# Shaping a nanobody against a CHCH domain protein

The target is a CHCH domain-containing protein from the green algal family Scenedesmaceae, possibly just one domain of it. Its site spans helices and a loop, mixing aromatic and aliphatic side chains with polar ones.

Target sequence: MPPQQNAAGTNSDRYMRAFASSLAACSAQAQAYGKCLSDRLPEVEKGCCQREFQSLKQCFVKEFKARKRG

Starting nanobody: EVQLVESGGGLVQPGGSLRLSCAASGVTFGPIAVGWFRQAPGKGREFVATHLAILSISRTNYADSVKGRFTISRDNAGNSVYLQMNSLRAEDTAVYYCLFVTLEGLLRGEEYFYWGQGTQVTVSS

A model of the two together, with the target as the first chain:
Amino acid sequence: MPPQQNAAGTNSDRYMRAFASSLAACSAQAQAYGKCLSDRLPEVEKGCCQREFQSLKQCFVKEFKARKRG
Amino acid sequence: EVQLVESGGGLVQPGGSLRLSCAASGVTFGPIAVGWFRQAPGKGREFVATHLAILSISRTNYADSVKGRFTISRDNAGNSVYLQMNSLRAEDTAVYYCLFVTLEGLLRGEEYFYWGQGTQVTVSS
């Protein structure tokens, strides 16, 4: 989970807030990815949850684009 | 870039305690998952503990062999993770590695897994 941001108002802070809110808008996909990672123990490695990661990415990219000009 | 440094290992007698730390630098967003793994001489890497924290979900898992003795935790900033190890036994002797999983590469479609270099824990009288 990204850290709770201070309300500083910088461009970097705005980017971080957009990232966090976009991830929140994709909560179902993020939870599915996180659960998949948890279920793959003890053999967690890059790519083991590719389907869940791609679903999260597709949602996140859409949501993030909507926010970077907002 | 991102670097993970484990510390807190050492030599301890059976029944003793150690607290391992894993500090991350270069991370822009906190990890969604952190974990501890260990590798004893001549054996494969073994899962010890994980903490998943994504959005409102928080889940902690432990290997059966360490339940009730080890506790994983994180500081508020999320860039450090800890493993409190109590009631240590000889079979806990291993090199302990931390793992961070982050979403920094999400826009580029890339998964970022980061492993530490390891810290030695030796439980011996």

Nothing here is measured in a laboratory: both the structures and the verdicts on each substitution are computed. Residues are numbered sequentially along each chain, not by an antibody scheme. Each step modifies the template, the best design so far.

## Leu99Ile and Leu106Ser

Are Leu99Ile and Leu106Ser harmful or helpful? Harmful, the prediction says, so the starting design remains the template.

In the binder's CDR3, Leu106 lies against target Phe53, Leu56, Lys57 and Phe60, while Leu99 has no consistent partner. The variant cannot be placed reliably on the target. Serine is plausibly too small and polar for that patch, though Leu99Ile may contribute.

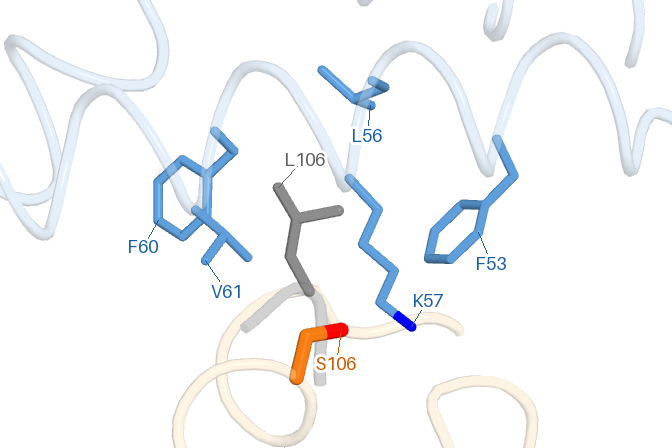
Leu106Ser beside target Phe53, Leu56, Lys57 and Phe60, with the old side chain gray, the new one orange and target residues blue. These views use one predicted model apiece and draw its polar contacts as dashes; the text follows the consensus of the predictions, so the two can differ.

## Leu103Lys and Glu111Asp

Should Leu103Lys with Glu111Asp bind worse than the template? Yes, predicted binding is worse.

In CDR3, Leu103 meets target Leu23, Tyr33 and Leu56. Binder Glu111 rests against target Tyr33 and Phe53 and hydrogen-bonds to Tyr33 and the Gly47 backbone. The variant's position is uncertain, but lysine would bring charge into a hydrophobic patch, and the shorter aspartate may miss those hydrogen bonds.

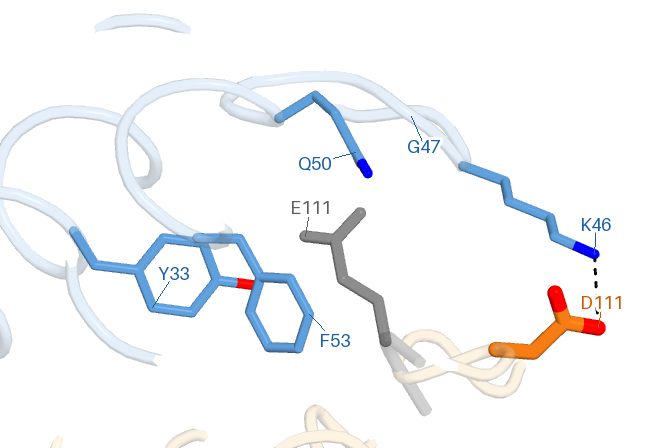
Glu111Asp beside target Tyr33, Gly47 and Phe53.

## Leu107Pro

Is binding lower or higher after Leu107Pro? Higher, as modelled, and this becomes the template.

Binder Leu107 touches target Phe60, Val61 and Phe64. Proline keeps both phenylalanines and trades Val61 for Phe19. Its ring suits aromatic faces and may stiffen CDR3, apparently outweighing the loss of binder Leu55's contact with target Ala24 and binder Leu103's with target Leu56.

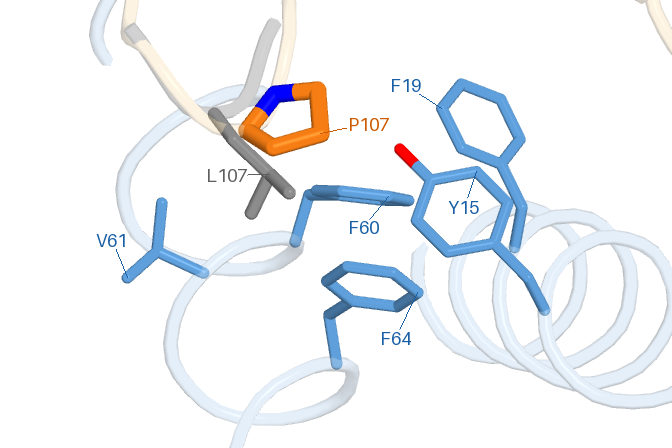
Leu107Pro among target Phe19, Phe60, Val61 and Phe64.

## Leu55His, Ser56Leu and Leu106Glu

Is a variant with Leu55His, Ser56Leu and Leu106Glu expected to keep, gain or lose binding? It is likely to lose a great deal.

In CDR2, Leu55 meets target Leu23 and Ser27, and binder Ser56 grazes target Gln31. No dependable complex emerges after the change. A carboxylate replacing binder Leu106 beside target Phe53 and Phe60 is a reasonable suspect, but it is not tested alone.

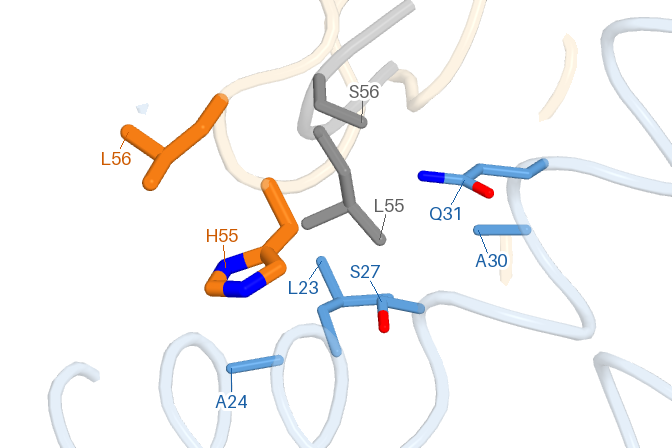
Leu55His and Ser56Leu near target Leu23, Ser27 and Gln31.

## Leu103Asn

Leu103Asn: good idea or bad idea for binding? Bad idea; predicted binding drops.

Binder Leu103 sits against target Leu23 and Tyr33, and with asparagine the nanobody finds no convincing placement. This lone substitution suggests that the patch needs a nonpolar partner, consistent with the earlier lysine variant.

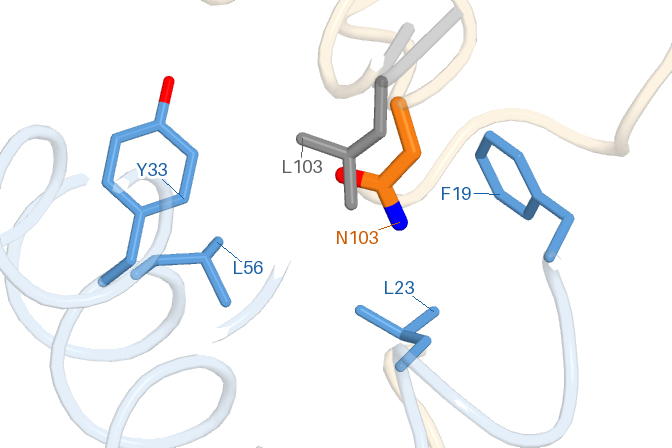
Leu103Asn near target Phe19, Leu23, Tyr33 and Leu56.

## Arg59Glu, Leu103Asn and Glu110Asp

Is combining Arg59Glu, Leu103Asn and Glu110Asp favourable? No, it is computed to be strongly unfavourable.

Binder Arg59 skims target Lys35, Ser38 and Asp39, and binder Glu110 skims target Phe53. New contacts cannot be assigned. The setback exceeds that of Leu103Asn alone, so the additions probably cost something too, perhaps because glutamate repels Asp39.

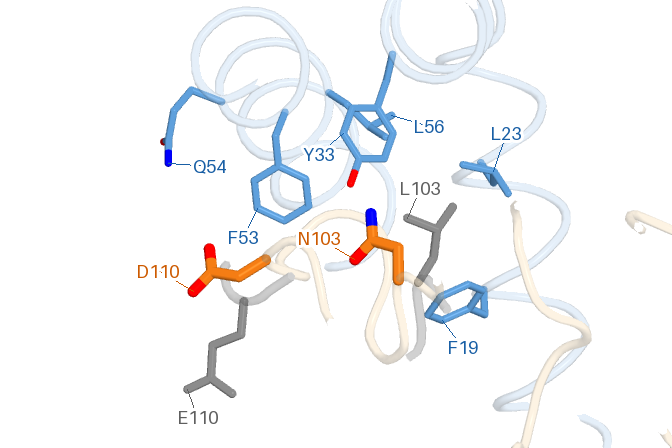
Leu103Asn and Glu110Asp, laid onto the template's pose, near target Leu23, Tyr33 and Phe53.

## Ile54Val and Ile57Leu

Do Ile54Val and Ile57Leu harm or help? They help, by prediction, and both enter the template.

In CDR2, Val54 keeps isoleucine's contact with target Ala30 and adds Gln31. Binder Leu57 keeps target Gln31 and adds Lys35. Elsewhere, binder Arg59 forms a salt bridge with target Asp39, and binder Leu103 regains target Leu56. Together, these modest reshapings may seat the loop better against the helix.

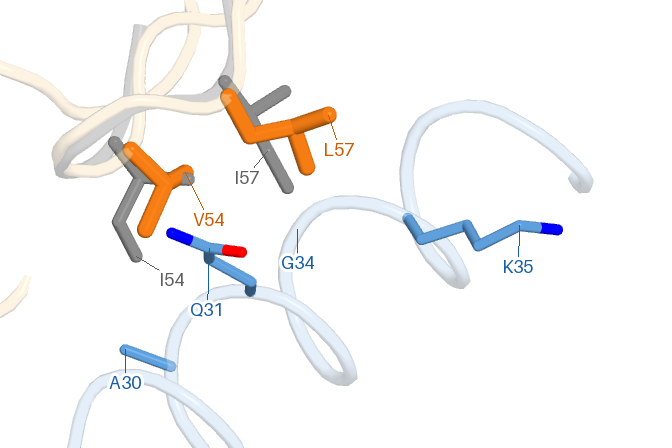
Ile54Val and Ile57Leu beside target Ala30, Gln31 and Lys35.

## Glu111Tyr

Should Glu111Tyr bind worse than the template? Yes, far worse in the prediction.

Binder Glu111 hydrogen-bonds to target Tyr33 and the Gly47 backbone, and also touches Lys46 and Phe53. Tyrosine leaves the complex poorly defined. Given the earlier aspartate variant, this spot seems to need glutamate's reach as well as its carboxylate.

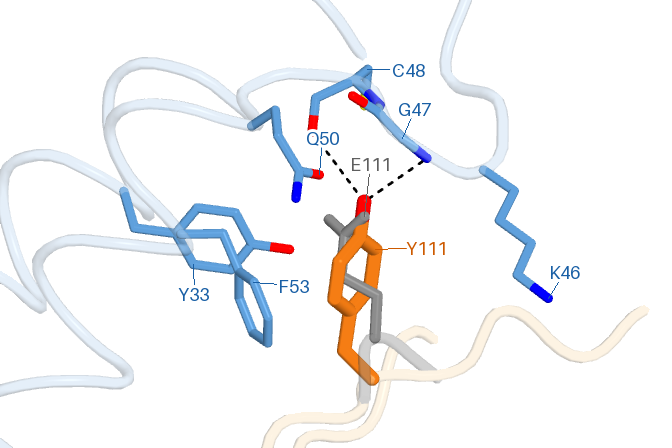
Glu111Tyr beside target Tyr33, Lys46, Gly47 and Phe53.

## Leu52Ile, Val54Thr and Gly109Tyr

Is binding lower or higher after Leu52Ile, Val54Thr and Gly109Tyr? Much lower, as computed.

Binder Leu52 covers target Gly34, binder Val54 meets Ala30 and Gln31, and binder Gly109 brushes Phe53 and Lys57. Without a trustworthy structure for the variant, altered branching, added polarity and a bulky ring all remain possible causes.

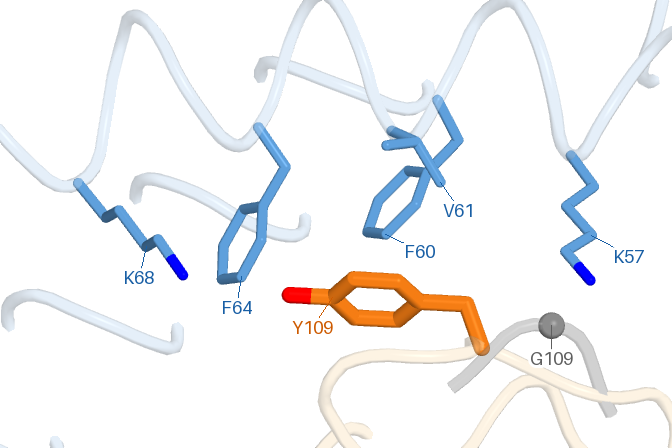
Gly109Tyr near target Lys57, Phe60, Val61 and Phe64.

## Leu52Arg, Val54Ile and Glu111Asp

Would Leu52Arg, Val54Ile and Glu111Asp keep, gain or lose binding? A large loss is expected.

The new arrangement is unresolved. Arginine could put bulk and charge against target Gly34, while aspartate could weaken the bonds to target Tyr33 and Gly47. Val54Ile simply restores the starting residue.

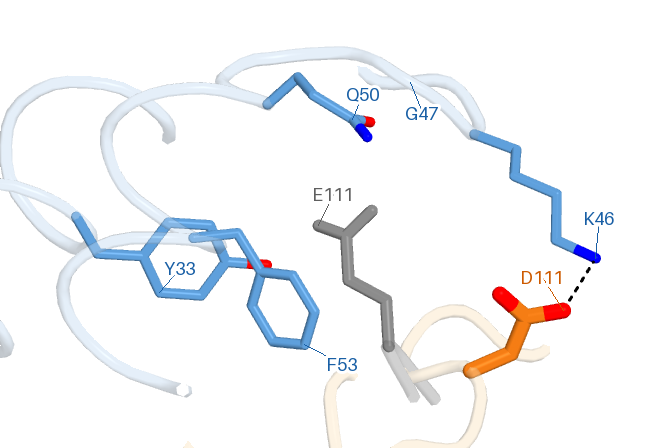
Glu111Asp near target Tyr33, Lys46 and Gly47.

## Ile32Lys, Leu55Val and Leu99Asn

Ile32Lys, Leu55Val and Leu99Asn: a good move or a bad one? Bad; modelled binding falls sharply.

In CDR1, Ile32 leans on target Tyr33, a contact lysine loses. Binder Val55 keeps target Ser27 but trades Ala24 for Leu23, and binder Asn99 loses leucine's faint touch on target Val44. The binder's Arg59 salt bridge and Leu103's contact with target Leu56 also disappear, so the damage looks distributed.

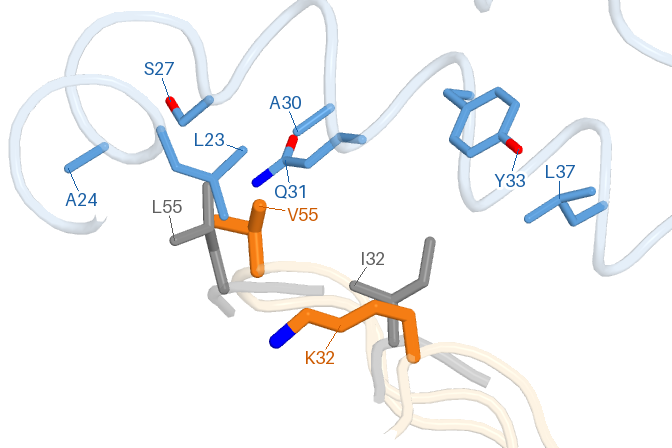
Leu55Val and Ile32Lys near target Leu23, Ala24, Ser27 and Tyr33.

## Val54Ile and Glu104Asp

Is Val54Ile with Glu104Asp a favourable change? It is predicted to be about neutral, and the template stays.

Binder Ile54 keeps target Ala30 but not Gln31, and binder Asp104 gives up a glancing contact with target Phe19. CDR2 gains packing on target Gly34, Leu37 and Ser38, while binder Phe47 and Leu103 lose some of theirs. These shifts may cancel.

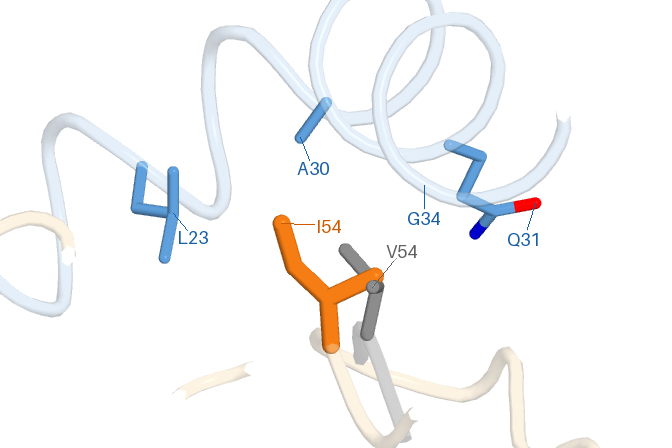
Val54Ile beside target Ala30, Gln31 and Gly34.

## Gly30Ser and Ala33Leu

Are Gly30Ser and Ala33Leu harmful or helpful? Helpful in the model, and both are carried forward.

Neither original CDR1 residue holds a stable contact, nor does the new serine. Binder Leu33 only just reaches target Leu37. The contacts explain little; a better-supported loop is one possibility.

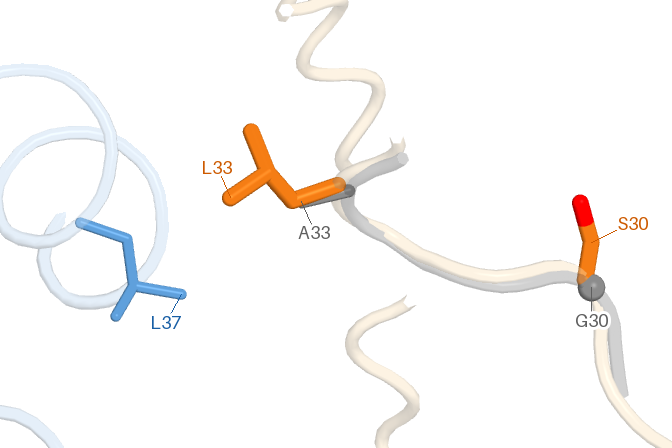
Ala33Leu and Gly30Ser with target Leu37.

## Leu106Thr and Glu111Asp

Should Leu106Thr with Glu111Asp bind worse than the template? Yes, it is expected to bind much worse.

Threonine offers less hydrophobic surface where leucine covers target Phe53, Leu56 and Phe60, and aspartate shortens the reach toward target Tyr33 and Gly47. Either could matter, and the variant gives no reliable structure to inspect.

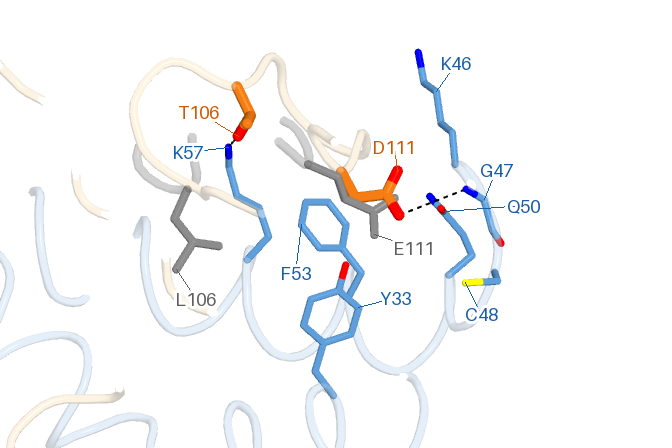
Glu111Asp and Leu106Thr near target Tyr33, Gly47, Phe53 and Lys57.

## Leu52Trp and Leu55His

Is binding lower or higher with Leu52Trp and Leu55His? Far lower, by prediction.

Binder Trp52 spreads beyond target Gly34 to Gln31, Lys35 and Ser38. Binder His55 keeps leucine's partners, adding target Leu23 and a hydrogen bond to Ser27. However, binder Ile32 loses target Tyr33, and binder Ser56 loses its hydrogen bond to Gln31. The larger rings may disturb neighbouring packing, so more contact need not mean a better fit.

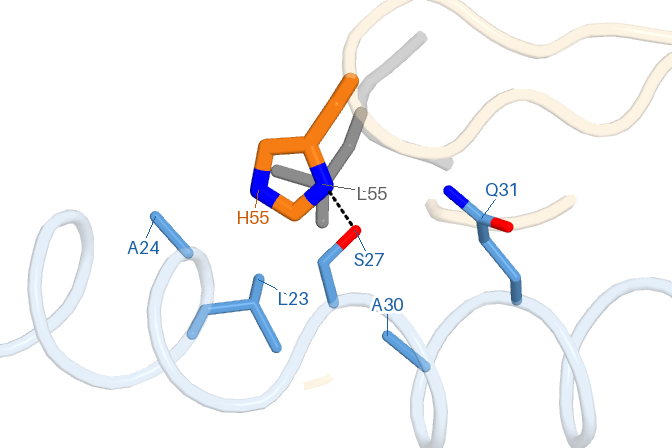
Leu55His beside target Leu23, Ala24 and Ser27.

## Leu52Phe and Gly109Asp

Is Leu52Phe with Gly109Asp expected to keep, gain or lose binding? It is likely to lose heavily.

Binder Phe52 adds target Gln31 and Lys35 to Gly34. Where glycine made only light contact, binder Asp109 hydrogen-bonds to target Gln54 and forms a salt bridge with Lys57. Binder Ser56 again loses its hydrogen bond, but the contacts hardly explain the drop. Leucine's exact shape may matter at binder position 52, although no replacement is tested alone.

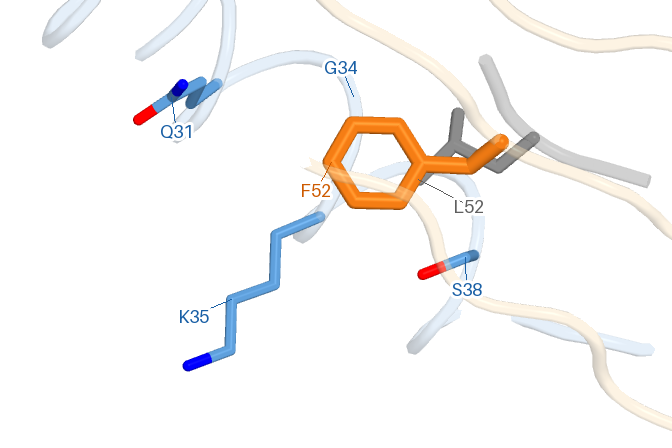
Leu52Phe beside target Gln31, Gly34, Lys35 and Ser38.

## Ser56Asn, Gly109Arg and Glu110Asp

Ser56Asn, Gly109Arg and Glu110Asp: good idea or bad? Bad; computed binding drops steeply.

Binder Asn56 preserves the hydrogen bond to target Gln31. In CDR3, Gly109 and Glu110 both graze target Phe53; afterwards Arg109 has no lasting partner, Asp110 forms a salt bridge with target Lys57, and Pro107 loses target Phe19. Glycine may allow a loop shape that tyrosine, aspartate and arginine hinder, though each arrives with other substitutions.

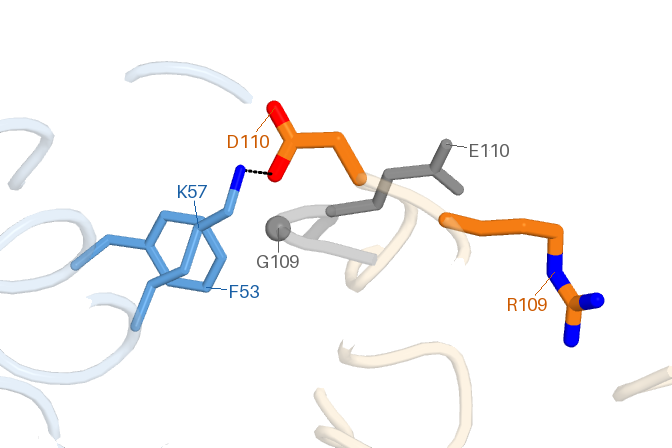
Glu110Asp and Gly109Arg near target Phe53 and Lys57.

## Ser56Gly

Is Ser56Gly favourable for binding? It is neither favourable nor harmful in the prediction, so serine stays.

Serine's hydrogen bond to target Gln31 vanishes. Binder Leu55 loses target Ala24 but bonds to Gln31 through its backbone, perhaps compensating. Losing serine's bond therefore seems insufficient to explain the earlier large drops.

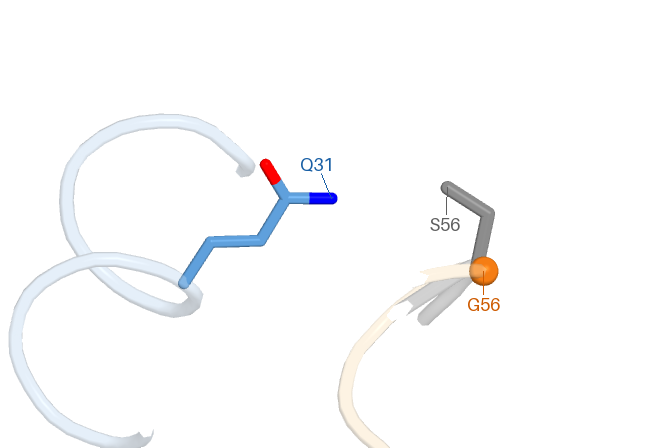
Ser56Gly beside target Gln31.

## Pro31Val, Val34Ala and Ser58Arg

Are Pro31Val, Val34Ala and Ser58Arg harmful or helpful? Helpful, as predicted, and they join the template.

None of these binder positions touches the target consistently, before or after. Binder Ser30 gains target Phe19 and binder Val101 gains target Leu37, while binder Thr28 loses target Met16 and Ser56 loses its hydrogen bond. The benefit may be indirect, and no single substitution can be credited.

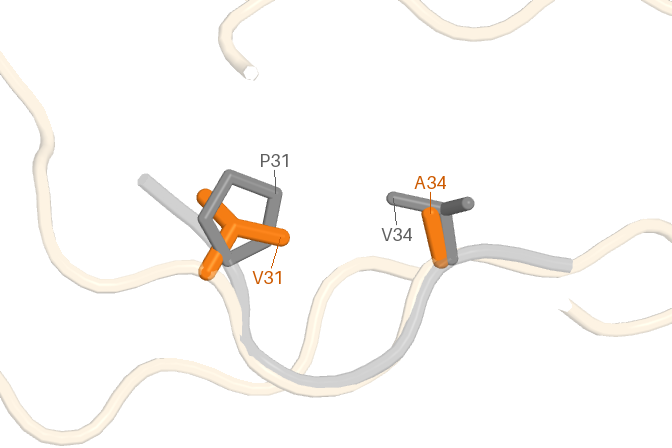
Pro31Val and Val34Ala, with no target residue close enough to draw.

## What this target wants

The best design carries Gly30Ser, Pro31Val, Ala33Leu, Val34Ala, Ile54Val, Ile57Leu, Ser58Arg and Leu107Pro. It is predicted to bind far better than the start, with a confidently modelled interface.

Final sequence: EVQLVESGGGLVQPGGSLRLSCAASGVTFSVILAGWFRQAPGKGREFVATHLAVLSLRRTNYADSVKGRFTISRDNAGNSVYLQMNSLRAEDTAVYYCLFVTLEGLPRGEEYFYWGQGTQVTVSS

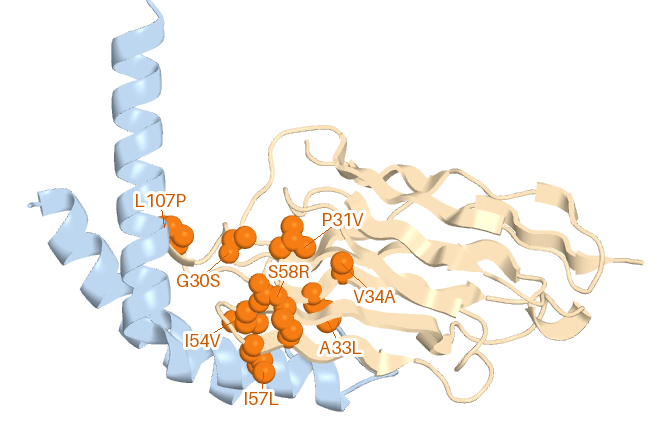
The final complex, with the target pale blue, the binder pale orange and side chains that differ from the start as orange spheres.

The predictions favour a largely hydrophobic CDR3 face: Leu103 against target Leu23, Tyr33 and Leu56, Leu106 against target Phe53 and Phe60, and Pro107 among target Phe19, Phe60 and Phe64. Binder Glu111 supplies the polar anchor to target Tyr33 and Gly47.

In CDR2 they favour aliphatic Leu52, Val54, Leu55 and Leu57 along the target's helical surface, with Arg59 paired to target Asp39. Binder Ile32 covers target Tyr33, while binder Phe47 and Phe113, never varied, meet the target's loop.

They disfavour polar residues at binder position 103 and replacing Glu111. Less certainly, because the evidence comes from combinations, they disfavour polar residues at binder positions 32 and 106 and replacing Leu52, Leu55 or Gly109, even when new contacts or salt bridges appear.